Side-chain preferences of a minibinder against an Rsd/AlgQ family anti-sigma factor

A phenylalanine stands out on the helical surface of this target, an Rsd/AlgQ family anti-sigma factor from Pseudomonadota. It belongs to a largely nonpolar patch flanked by aspartates and glutamates, against which a 64-residue minibinder of three helices is modelled. All structures here are computed, and every change in binding reflects a prediction model's assessment of the interface rather than a measurement.

The target sequence is: MTKKFDHDGNPRPQTKKLIEDLLRQRQRMLVLLWELSKLDLKVVDNAIKDVLNDFIEILVDYIACGHFGLYHRIAEGTERRDPVRKTAEELYSRISRTTDIAVDFSERYEAADDDRLRSHLAEDLSTLGEEVTSRIELEDQLILAMLGPHYAIPSAAS

The starting binder is: MNERLFEAKVRQVAKRFIRRAGMKDRDEALRLARELVEDFVNDPDMDFSEYMEAVQEVIDEYAQ

This is the structural model for those sequences.
Amino acid sequence: MTKKFDHDGNPRPQTKKLIEDLLRQRQRMLVLLWELSKLDLKVVDNAIKDVLNDFIEILVDYIACGHFGLYHRIAEGTERRDPVRKTAEELYSRISRTTDIAVDFSERYEAADDDRLRSHLAEDLSTLGEEVTSRIELEDQLILAMLGPHYAIPSAAS
Amino acid sequence: MNERLFEAKVRQVAKRFIRRAGMKDRDEALRLARELVEDFVNDPDMDFSEYMEAVQEVIDEYAQ
């Protein structure tokens, strides 16, 4: 690993690297979500608690990597009044709503007692899974808008 | 800025230090975790890999 060099104060282009980091954390999070979904969540034991703690840790890593590393940079890097910028702003707003839901889950379950786990975890995890799916779809659209070639929109030519 | 996400991240990094590195002073774990998360959030030149390496270096140092 090489430290970045910033002689003129200009950062090196890191957008591709940030996206690769995000997708890596997404995959780690999805693996643990899948692992949780295979457990009988009504039987509260140490195995479920261990996987849940790991999932919350990775969930927060993934959400923070996206929010602070990538999406915040896109929002601040509004260069022009091109069509991609408006689309990015709309997608970012929707992604931010899913961020709040993920943080709600992490706060609710990072120190939850057995009664909360037994009574609510399965339902809340199902709801979170739907929100994560929505976030991934929005993320993919935003990433394509950022990294796609300058695009002469076929519908505008039609 | 999402302050709740920032604080959630600080807490998770501190828990990682306590659980995986055996750090015993919780105030020190939180303080160090906050410094690392702030560096990541506020430094546009720091990428996630560099941040995770810094986190791992703390873990390796204390796990000795």
């Amino acid at each position: 690993m090489t430290k970045k060099f910033d002689h003129d104060g200009n950062p090196r282009p890191q957008t591709k690297k940030l996206i690769e980091d995000l997708l890596r954390q997404r995959q780690r999070m999805l693996v643990l979500l899948w692992e949780l979904s295979k457990l009988d969540l009504k039987v509260v034991d140490n195995a479920i608690k261990d996987v849940l703690n790991d999932f919350i840790e990775i969930l927060v890593d993934y959400i923070a990597c996206g929010h602070f590393g990538l999406y915040h940079r896109i929002a601040e890097g509004t260069e022009r009044r091109d069509p991609v910028r408006k689309t990015a702003e709309e997608l970012y707003s929707r992604i931010s709503r899913t961020t709040d839901i993920a943080v709600d889950f992490s706060e609710r379950y990072e120190a939850a007692d057995d009664d909360r786990l037994r009574s609510h975890l399965a339902e809340d995890l199902s709801t979170l899974g739907e929100e994560v799916t929505s976030r991934i779809e929005l993320e993919d659209q935003l990433i394509l808008a950022m990294l796609g070639p300058h695009y002469a929109i076929p519908s505008a030519a039609s | 800025m999402n302050e709740r996400l920032f604080e959630a991240k600080v807490r998770q990094v501190a828990k990682r230090f306590i659980r995986r590195a055996g750090m015993k002073d919780r105030d020190e774990a939180l303080r160090l975790a906050r410094e690392l998360v702030e560096d990541f959030v506020n430094d546009p030149d720091m990428d996630f890999s560099e941040y995770m390496e810094a986190v791992q270096e703390v873990i390796d140092e204390y796990a000795q």

The binder's first helix lays Leu5 against the target's Phe68 and its neighbours, and presents basic side chains to the surrounding acids. Its third helix places Phe48 near the target's Asp21 and Cys65. Every substitution is made in the binder, and each design is built on and compared with the incumbent, the best design so far.

Given asparagine 2 to alanine, arginine 4 to glutamine, leucine 5 to valine and arginine 16 to lysine, the model expects greatly diminished binding. Ala2 loses the hydrogen bond to target Asp100, and Gln4 the salt bridges to target Asp104 and Glu107. The shorter Val5 still meets the target's Ile63, Ala64 and Phe68 but no longer reaches His67 or Val103. Lys16 pairs with target Glu57 alone, whereas arginine also engages Asp61. Any of these losses could contribute.

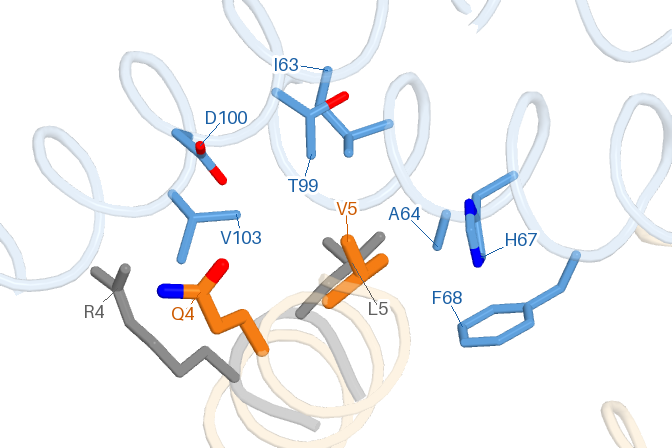
Leucine 5 to valine and arginine 4 to glutamine near target His67, Phe68 and Val103, with old side chains gray, new ones orange and target residues blue. Here and below, any dashes link polar atoms that lie close in one sampled model; a bond that most other predictions lack is treated as absent in the text.

Consider phenylalanine 6 to glycine with serine 49 to valine. Relative to the incumbent, predicted affinity is lowered. Val49 rests against target Lys17 but lacks the hydroxyl that hydrogen-bonds to it. Position 6 only grazes target Phe68 before and after, although glycine may destabilise the helix.

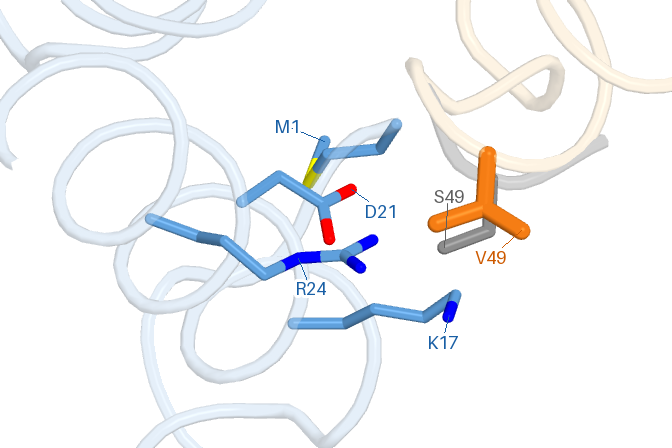
Serine 49 to valine beside target Lys17, Asp21 and Arg24.

For predicted binding, combining arginine 11 to lysine, arginine 20 to asparagine, phenylalanine 40 to isoleucine and aspartate 45 to arginine is strongly detrimental. Lys11 preserves the salt bridge to target Glu110, but Asn20 gives up the one to target Glu57. Ile40 leaves the fringe of the target's Phe68 patch, and Arg45 finds no stable partner. The binder also shifts, and its Gln12 and Lys15 lose their hydrogen bonds to Glu110.

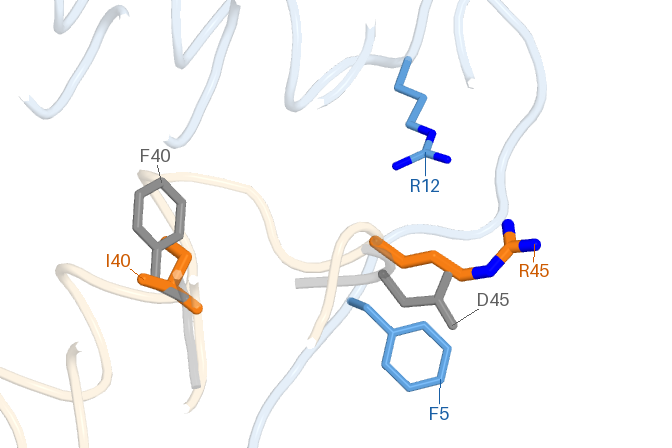
Aspartate 45 to arginine and phenylalanine 40 to isoleucine with target Phe5 and Arg12, the old binder superimposed on the new pose.

With arginine 4 to phenylalanine, arginine 11 to tryptophan, arginine 16 to asparagine and serine 49 to valine, modelled engagement likely fades sharply. The model cannot place this binder reliably, so its contacts are unknown. Removing three arginines that pair with target acids plausibly strips away much of the charge complementarity.

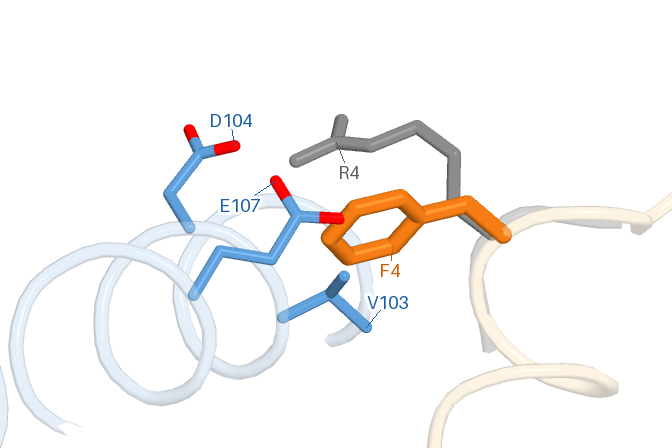
Arginine 4 to phenylalanine near target Val103, Asp104 and Glu107, with the variant superimposed on the earlier pose.

For arginine 11 to glutamate with aspartate 45 to asparagine, the computed verdict is detrimental. Glu11 replaces a salt bridge to target Glu110 with a likely repulsion, and binder Lys15 loses its hydrogen bond to that residue's backbone. Position 45 merely exchanges a glancing contact with target Gln14 for others with Lys3 and Lys4, making the charge reversal the likelier cause.

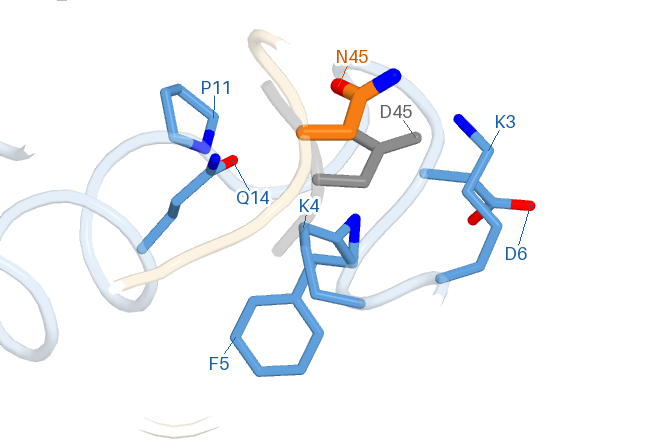
Aspartate 45 to asparagine near target Lys3, Lys4 and Gln14.

The prediction is that arginine 4 to leucine with arginine 16 to histidine weakens binding greatly. No dependable arrangement of the complex emerges. Leucine cannot pair with the target's Asp104 and Glu107, and histidine, short and mostly neutral, is presumably a poor partner for its Glu57 and Asp61.

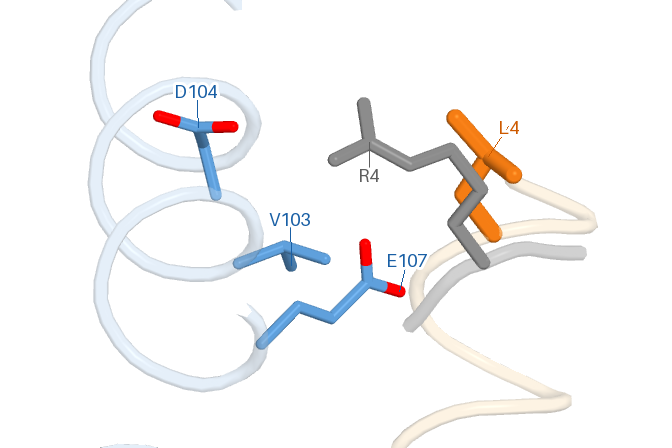
Arginine 4 to leucine beside target Val103, Asp104 and Glu107.

Given arginine 19 to methionine, arginine 20 to methionine, aspartate 45 to arginine and glutamate 50 to alanine, the model expects diminished binding. Neither methionine holds a target contact, and the salt bridge from position 20 to target Glu57 disappears. Position 45 still only brushes target Gln14, and position 50 stays out of contact. Binder Gln12 and Lys15 also release target Glu110, so the cost may be partly indirect.

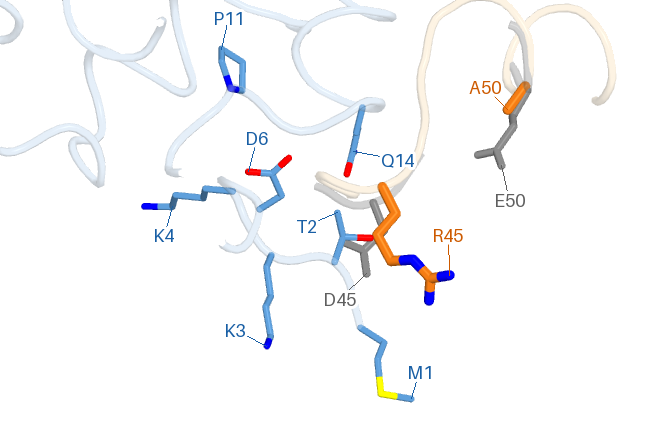
Aspartate 45 to arginine and glutamate 50 to alanine, shown with target Lys3, Lys4, Pro11 and Gln14.

Consider methionine 1 to glutamine, asparagine 2 to lysine, arginine 16 to methionine and phenylalanine 48 to isoleucine. Predicted affinity falls. Gln1 leaves target Phe68 and takes over the hydrogen bond to target Asp100 from position 2. Met16 lies against target Glu57 but forms neither salt bridge. Ile48 reaches the target's Leu18 and retains Asp21 and Cys65, yet misses Gln25 and Asp61, which the broader ring covers.

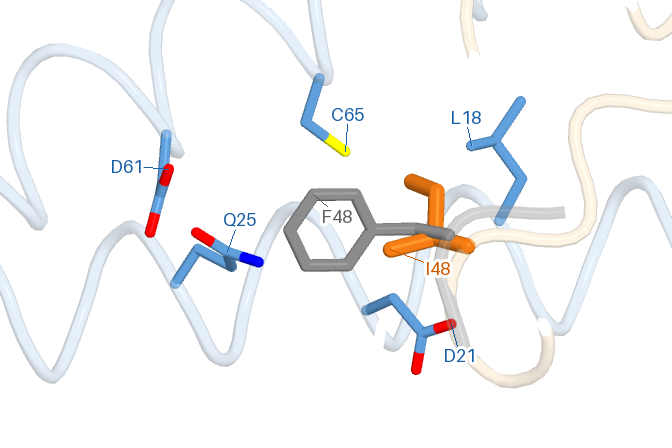
Phenylalanine 48 to isoleucine among target Leu18, Asp21, Gln25, Asp61 and Cys65.

For modelled binding, alanine 8 to glycine with aspartate 47 to glutamate is detrimental. Glu47 keeps contact with target Lys17 and avoids the close approach to the like-charged target Asp21, which should help. The contacts therefore explain little, although binder Met1 leaves target Phe68. Glycine's poor helix propensity is a possible cause.

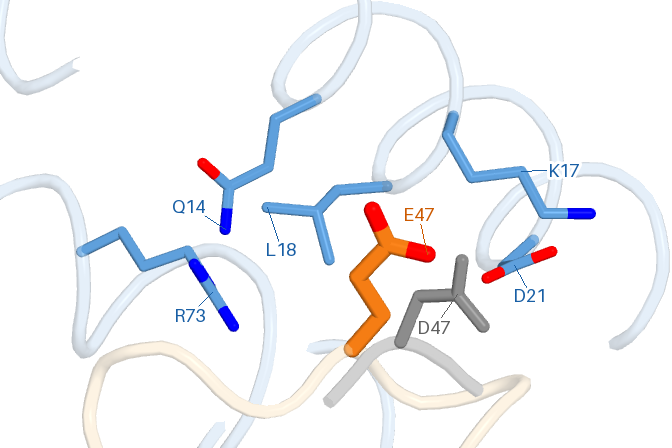
Aspartate 47 to glutamate near target Lys17 and Asp21.

With phenylalanine 6 to methionine and arginine 16 to glutamate, predicted engagement likely declines steeply. Met6 and binder Phe40 both settle against target Phe68, but Glu16 brings negative charge beside the target's Glu57 and Asp61, and binder Arg20 loses its salt bridge to Glu57. Repulsion probably outweighs the added packing.

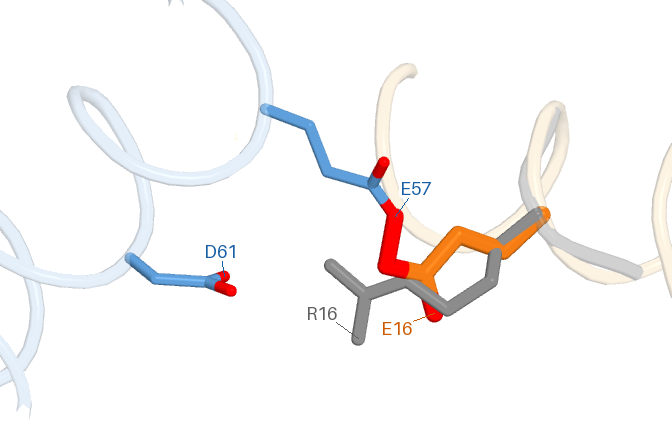
Arginine 16 to glutamate facing target Glu57 and Asp61.

For leucine 5 to tyrosine with phenylalanine 48 to isoleucine, the computed verdict is severely detrimental. The model finds no trustworthy placement. Ile48 still permits one in an earlier design, so suspicion falls on Tyr5, which may be too bulky for the space bounded by the target's Ile63, Ala64, His67, Phe68 and Val103.

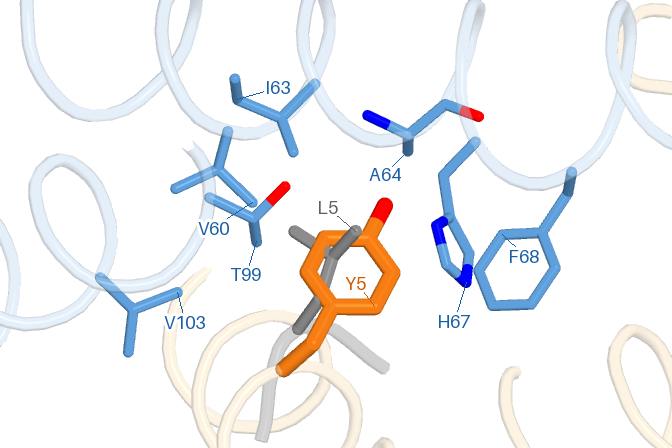
Leucine 5 to tyrosine among target Ile63, Ala64, His67, Phe68 and Val103.

The expectation is that arginine 16 to glutamine, valine 41 to isoleucine, aspartate 47 to glutamate and phenylalanine 48 to tyrosine together weaken binding. Gln16 offers target Glu57 a hydrogen bond in place of the salt bridges to it and Asp61. Tyr48 gains a hydrogen bond to target Gln25 but loses packing against target Asp61 and Cys65. Ile41 and Glu47 stay against target Phe68 and Lys17, respectively.

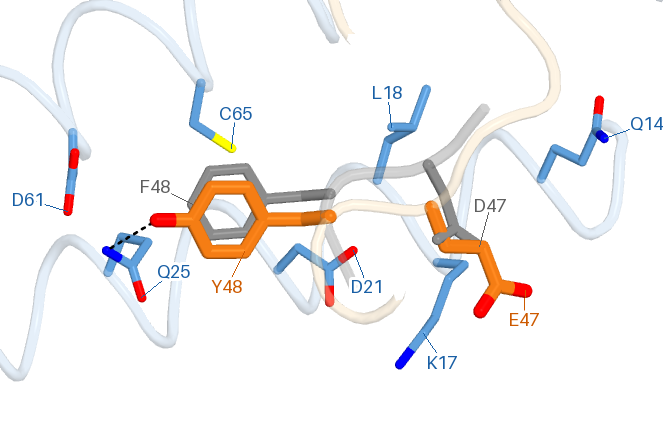
Phenylalanine 48 to tyrosine and aspartate 47 to glutamate near target Lys17, Asp21, Gln25 and Cys65.

Given lysine 9 to glutamine and methionine 46 to isoleucine, the model expects greatly improved binding. Gln9 keeps the packing against target Val60 and Ala64 and exchanges a salt bridge to target Asp61 for a hydrogen bond. A neutral amide may be easier to bury at this nonpolar margin. Ile46 has no persistent target contact but could reshape its loop, and binder Phe40 now meets target Phe68. Neither substitution can be credited alone; both pass into the new incumbent.

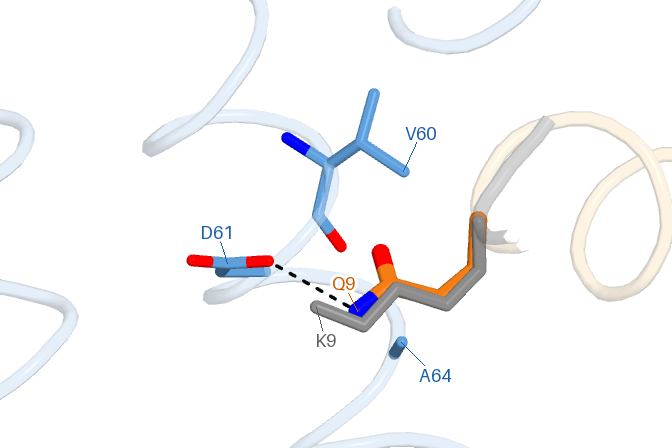
Lysine 9 to glutamine beside target Val60, Asp61 and Ala64.

Consider arginine 20 to tyrosine with tyrosine 51 to leucine. Predicted affinity is essentially neither raised nor lowered, and the incumbent stands. In the incumbent Arg20 pairs with target Asp54 and Glu57, whereas Tyr20 only skims Glu57. Position 51 stays clear of the target. These salt bridges appear dispensable here, perhaps because neighbouring arginines serve the same acids.

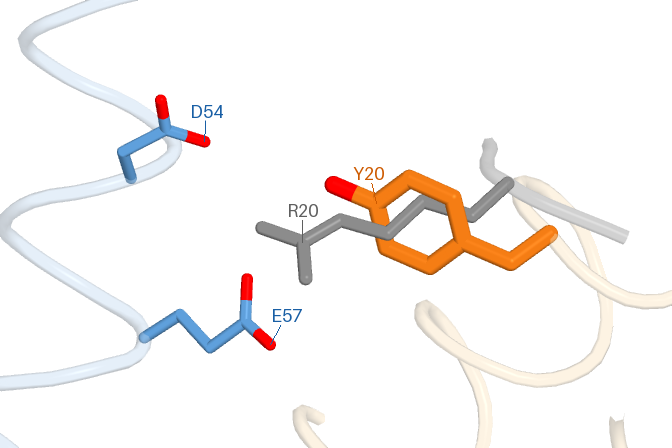
Arginine 20 to tyrosine near target Asp54 and Glu57.

For predicted binding, combining asparagine 2 to histidine, glutamate 3 to methionine, arginine 19 to methionine and aspartate 47 to threonine is beneficial. His2 keeps contact with target His67, adds packing against target Thr99 and restores the hydrogen bond to target Asp100, which the incumbent lacks. Thr47 trades a salt bridge to target Lys17 for packing and removes a negative charge beside target Asp21. Neither methionine engages the target steadily, and Arg19's salt bridges to target Asp54 and Glu57 are lost. The gain plausibly comes from positions 2 and 47, and all four substitutions are carried forward.

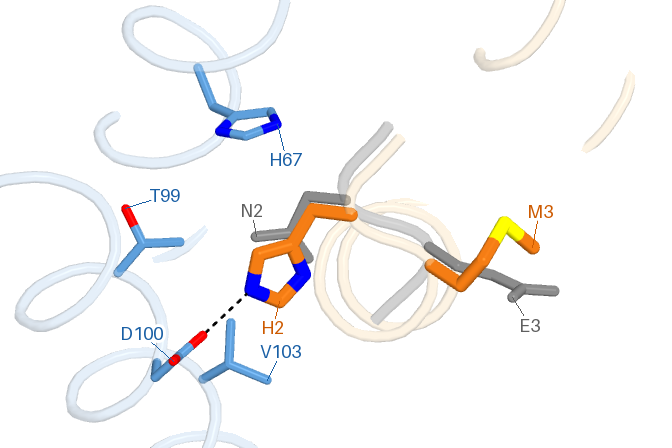
Asparagine 2 to histidine and glutamate 3 to methionine near target His67, Thr99 and Asp100.

With lysine 15 to serine and valine 41 to isoleucine, modelled engagement likely remains steady, and neither is retained. Lys15 by now only brushes target Asn53 and Glu110, so serine has little to lose. Ile41 meets target Phe68 as valine does, while binder Phe6 slips away from that ring.

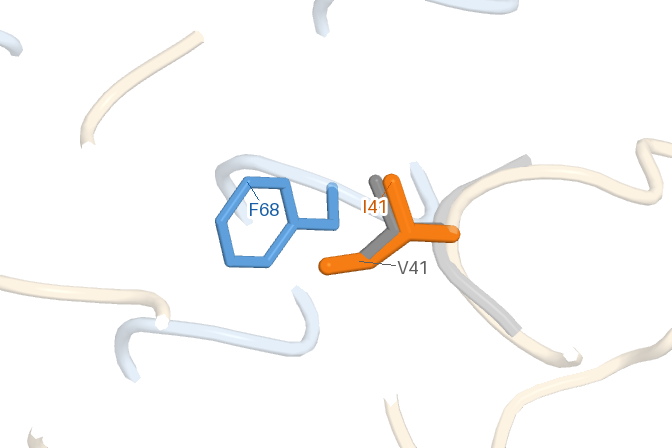
Valine 41 to isoleucine against target Phe68.

For arginine 11 to leucine, isoleucine 46 to lysine, phenylalanine 48 to methionine and methionine 52 to alanine, the computed verdict is strongly detrimental. Leu11 touches target Glu110 without pairing with it, although binder Lys15 takes up that salt bridge. Met48 keeps the target's Asp21 and Cys65 but loses Gln25, Asp61 and a backbone hydrogen bond to Asp21. Lys46 preserves a backbone hydrogen bond to target Arg73, and Ala52 gives up a marginal contact with Asp61. Reduced coverage at position 48 is one likely contributor.

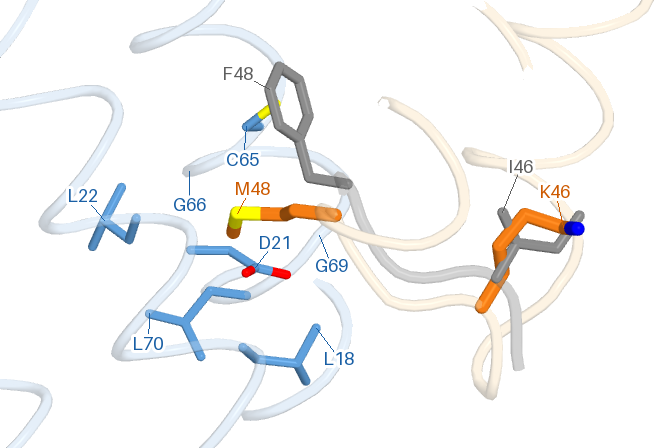
Phenylalanine 48 to methionine and isoleucine 46 to lysine near target Leu18, Asp21 and Cys65.

The prediction is that glutamine 9 to tyrosine with phenylalanine 48 to leucine weakens binding markedly. Tyr9 packs against the target's Val60, Asp61 and Ala64 but lacks the hydrogen bond to Asp61. Leu48 retains only target Asp21 and Cys65, again suggesting that an aliphatic side chain covers this site poorly.

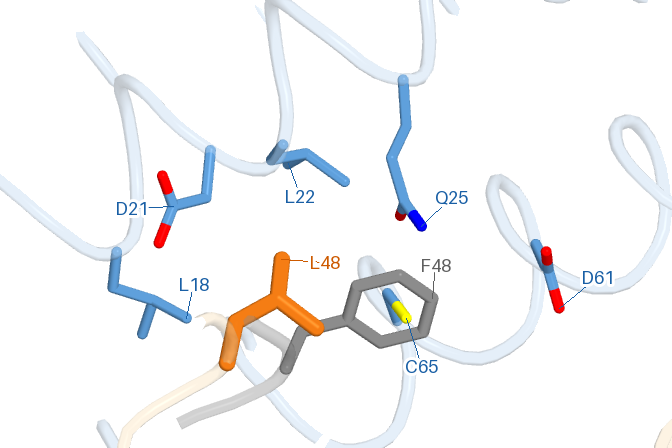
Phenylalanine 48 to leucine among target Asp21, Gln25, Asp61 and Cys65.

The best design overall carries His2, Met3, Gln9, Met19, Ile46 and Thr47. It is predicted to bind far better than the starting binder, with a confidently modelled interface.

Its sequence is: MHMRLFEAQVRQVAKRFIMRAGMKDRDEALRLARELVEDFVNDPDITFSEYMEAVQEVIDEYAQ

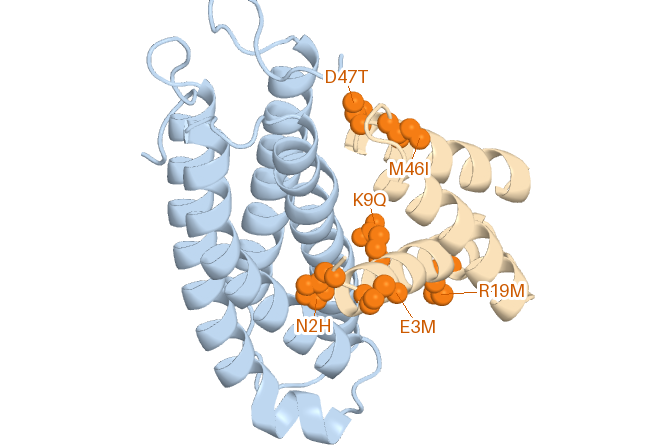
The final complex, with the target pale blue, the binder pale orange and side chains that differ from the start as orange spheres.

Because substitutions come in groups, the preferences of individual positions remain inferences. The predictions favor a nonpolar core around the target's Phe68, with leucine at binder position 5 supported by Met1, Phe6, Phe40 and Val41. They favor phenylalanine at position 48, spanning target Asp21, Gln25, Asp61 and Cys65, and arginines at positions 4, 11 and 16, facing target Asp104 and Glu107, Glu110, and Glu57 and Asp61, respectively. Every design that replaces Leu5, Phe48 or one of these arginines fares worse.

At the margins, the predictions favor polar, largely uncharged side chains: histidine at binder position 2 for target Asp100, glutamine at 9 for target Asp61, and threonine at 47 and serine at 49 near target Lys17 and Asp21. Binder positions 15, 19 and 20 can forgo their charge in the improved designs. The choices to avoid are acids facing the target's acids, glycine within the first helix, a smaller or much bulkier residue at position 5, and an aliphatic side chain or an added hydroxyl at position 48.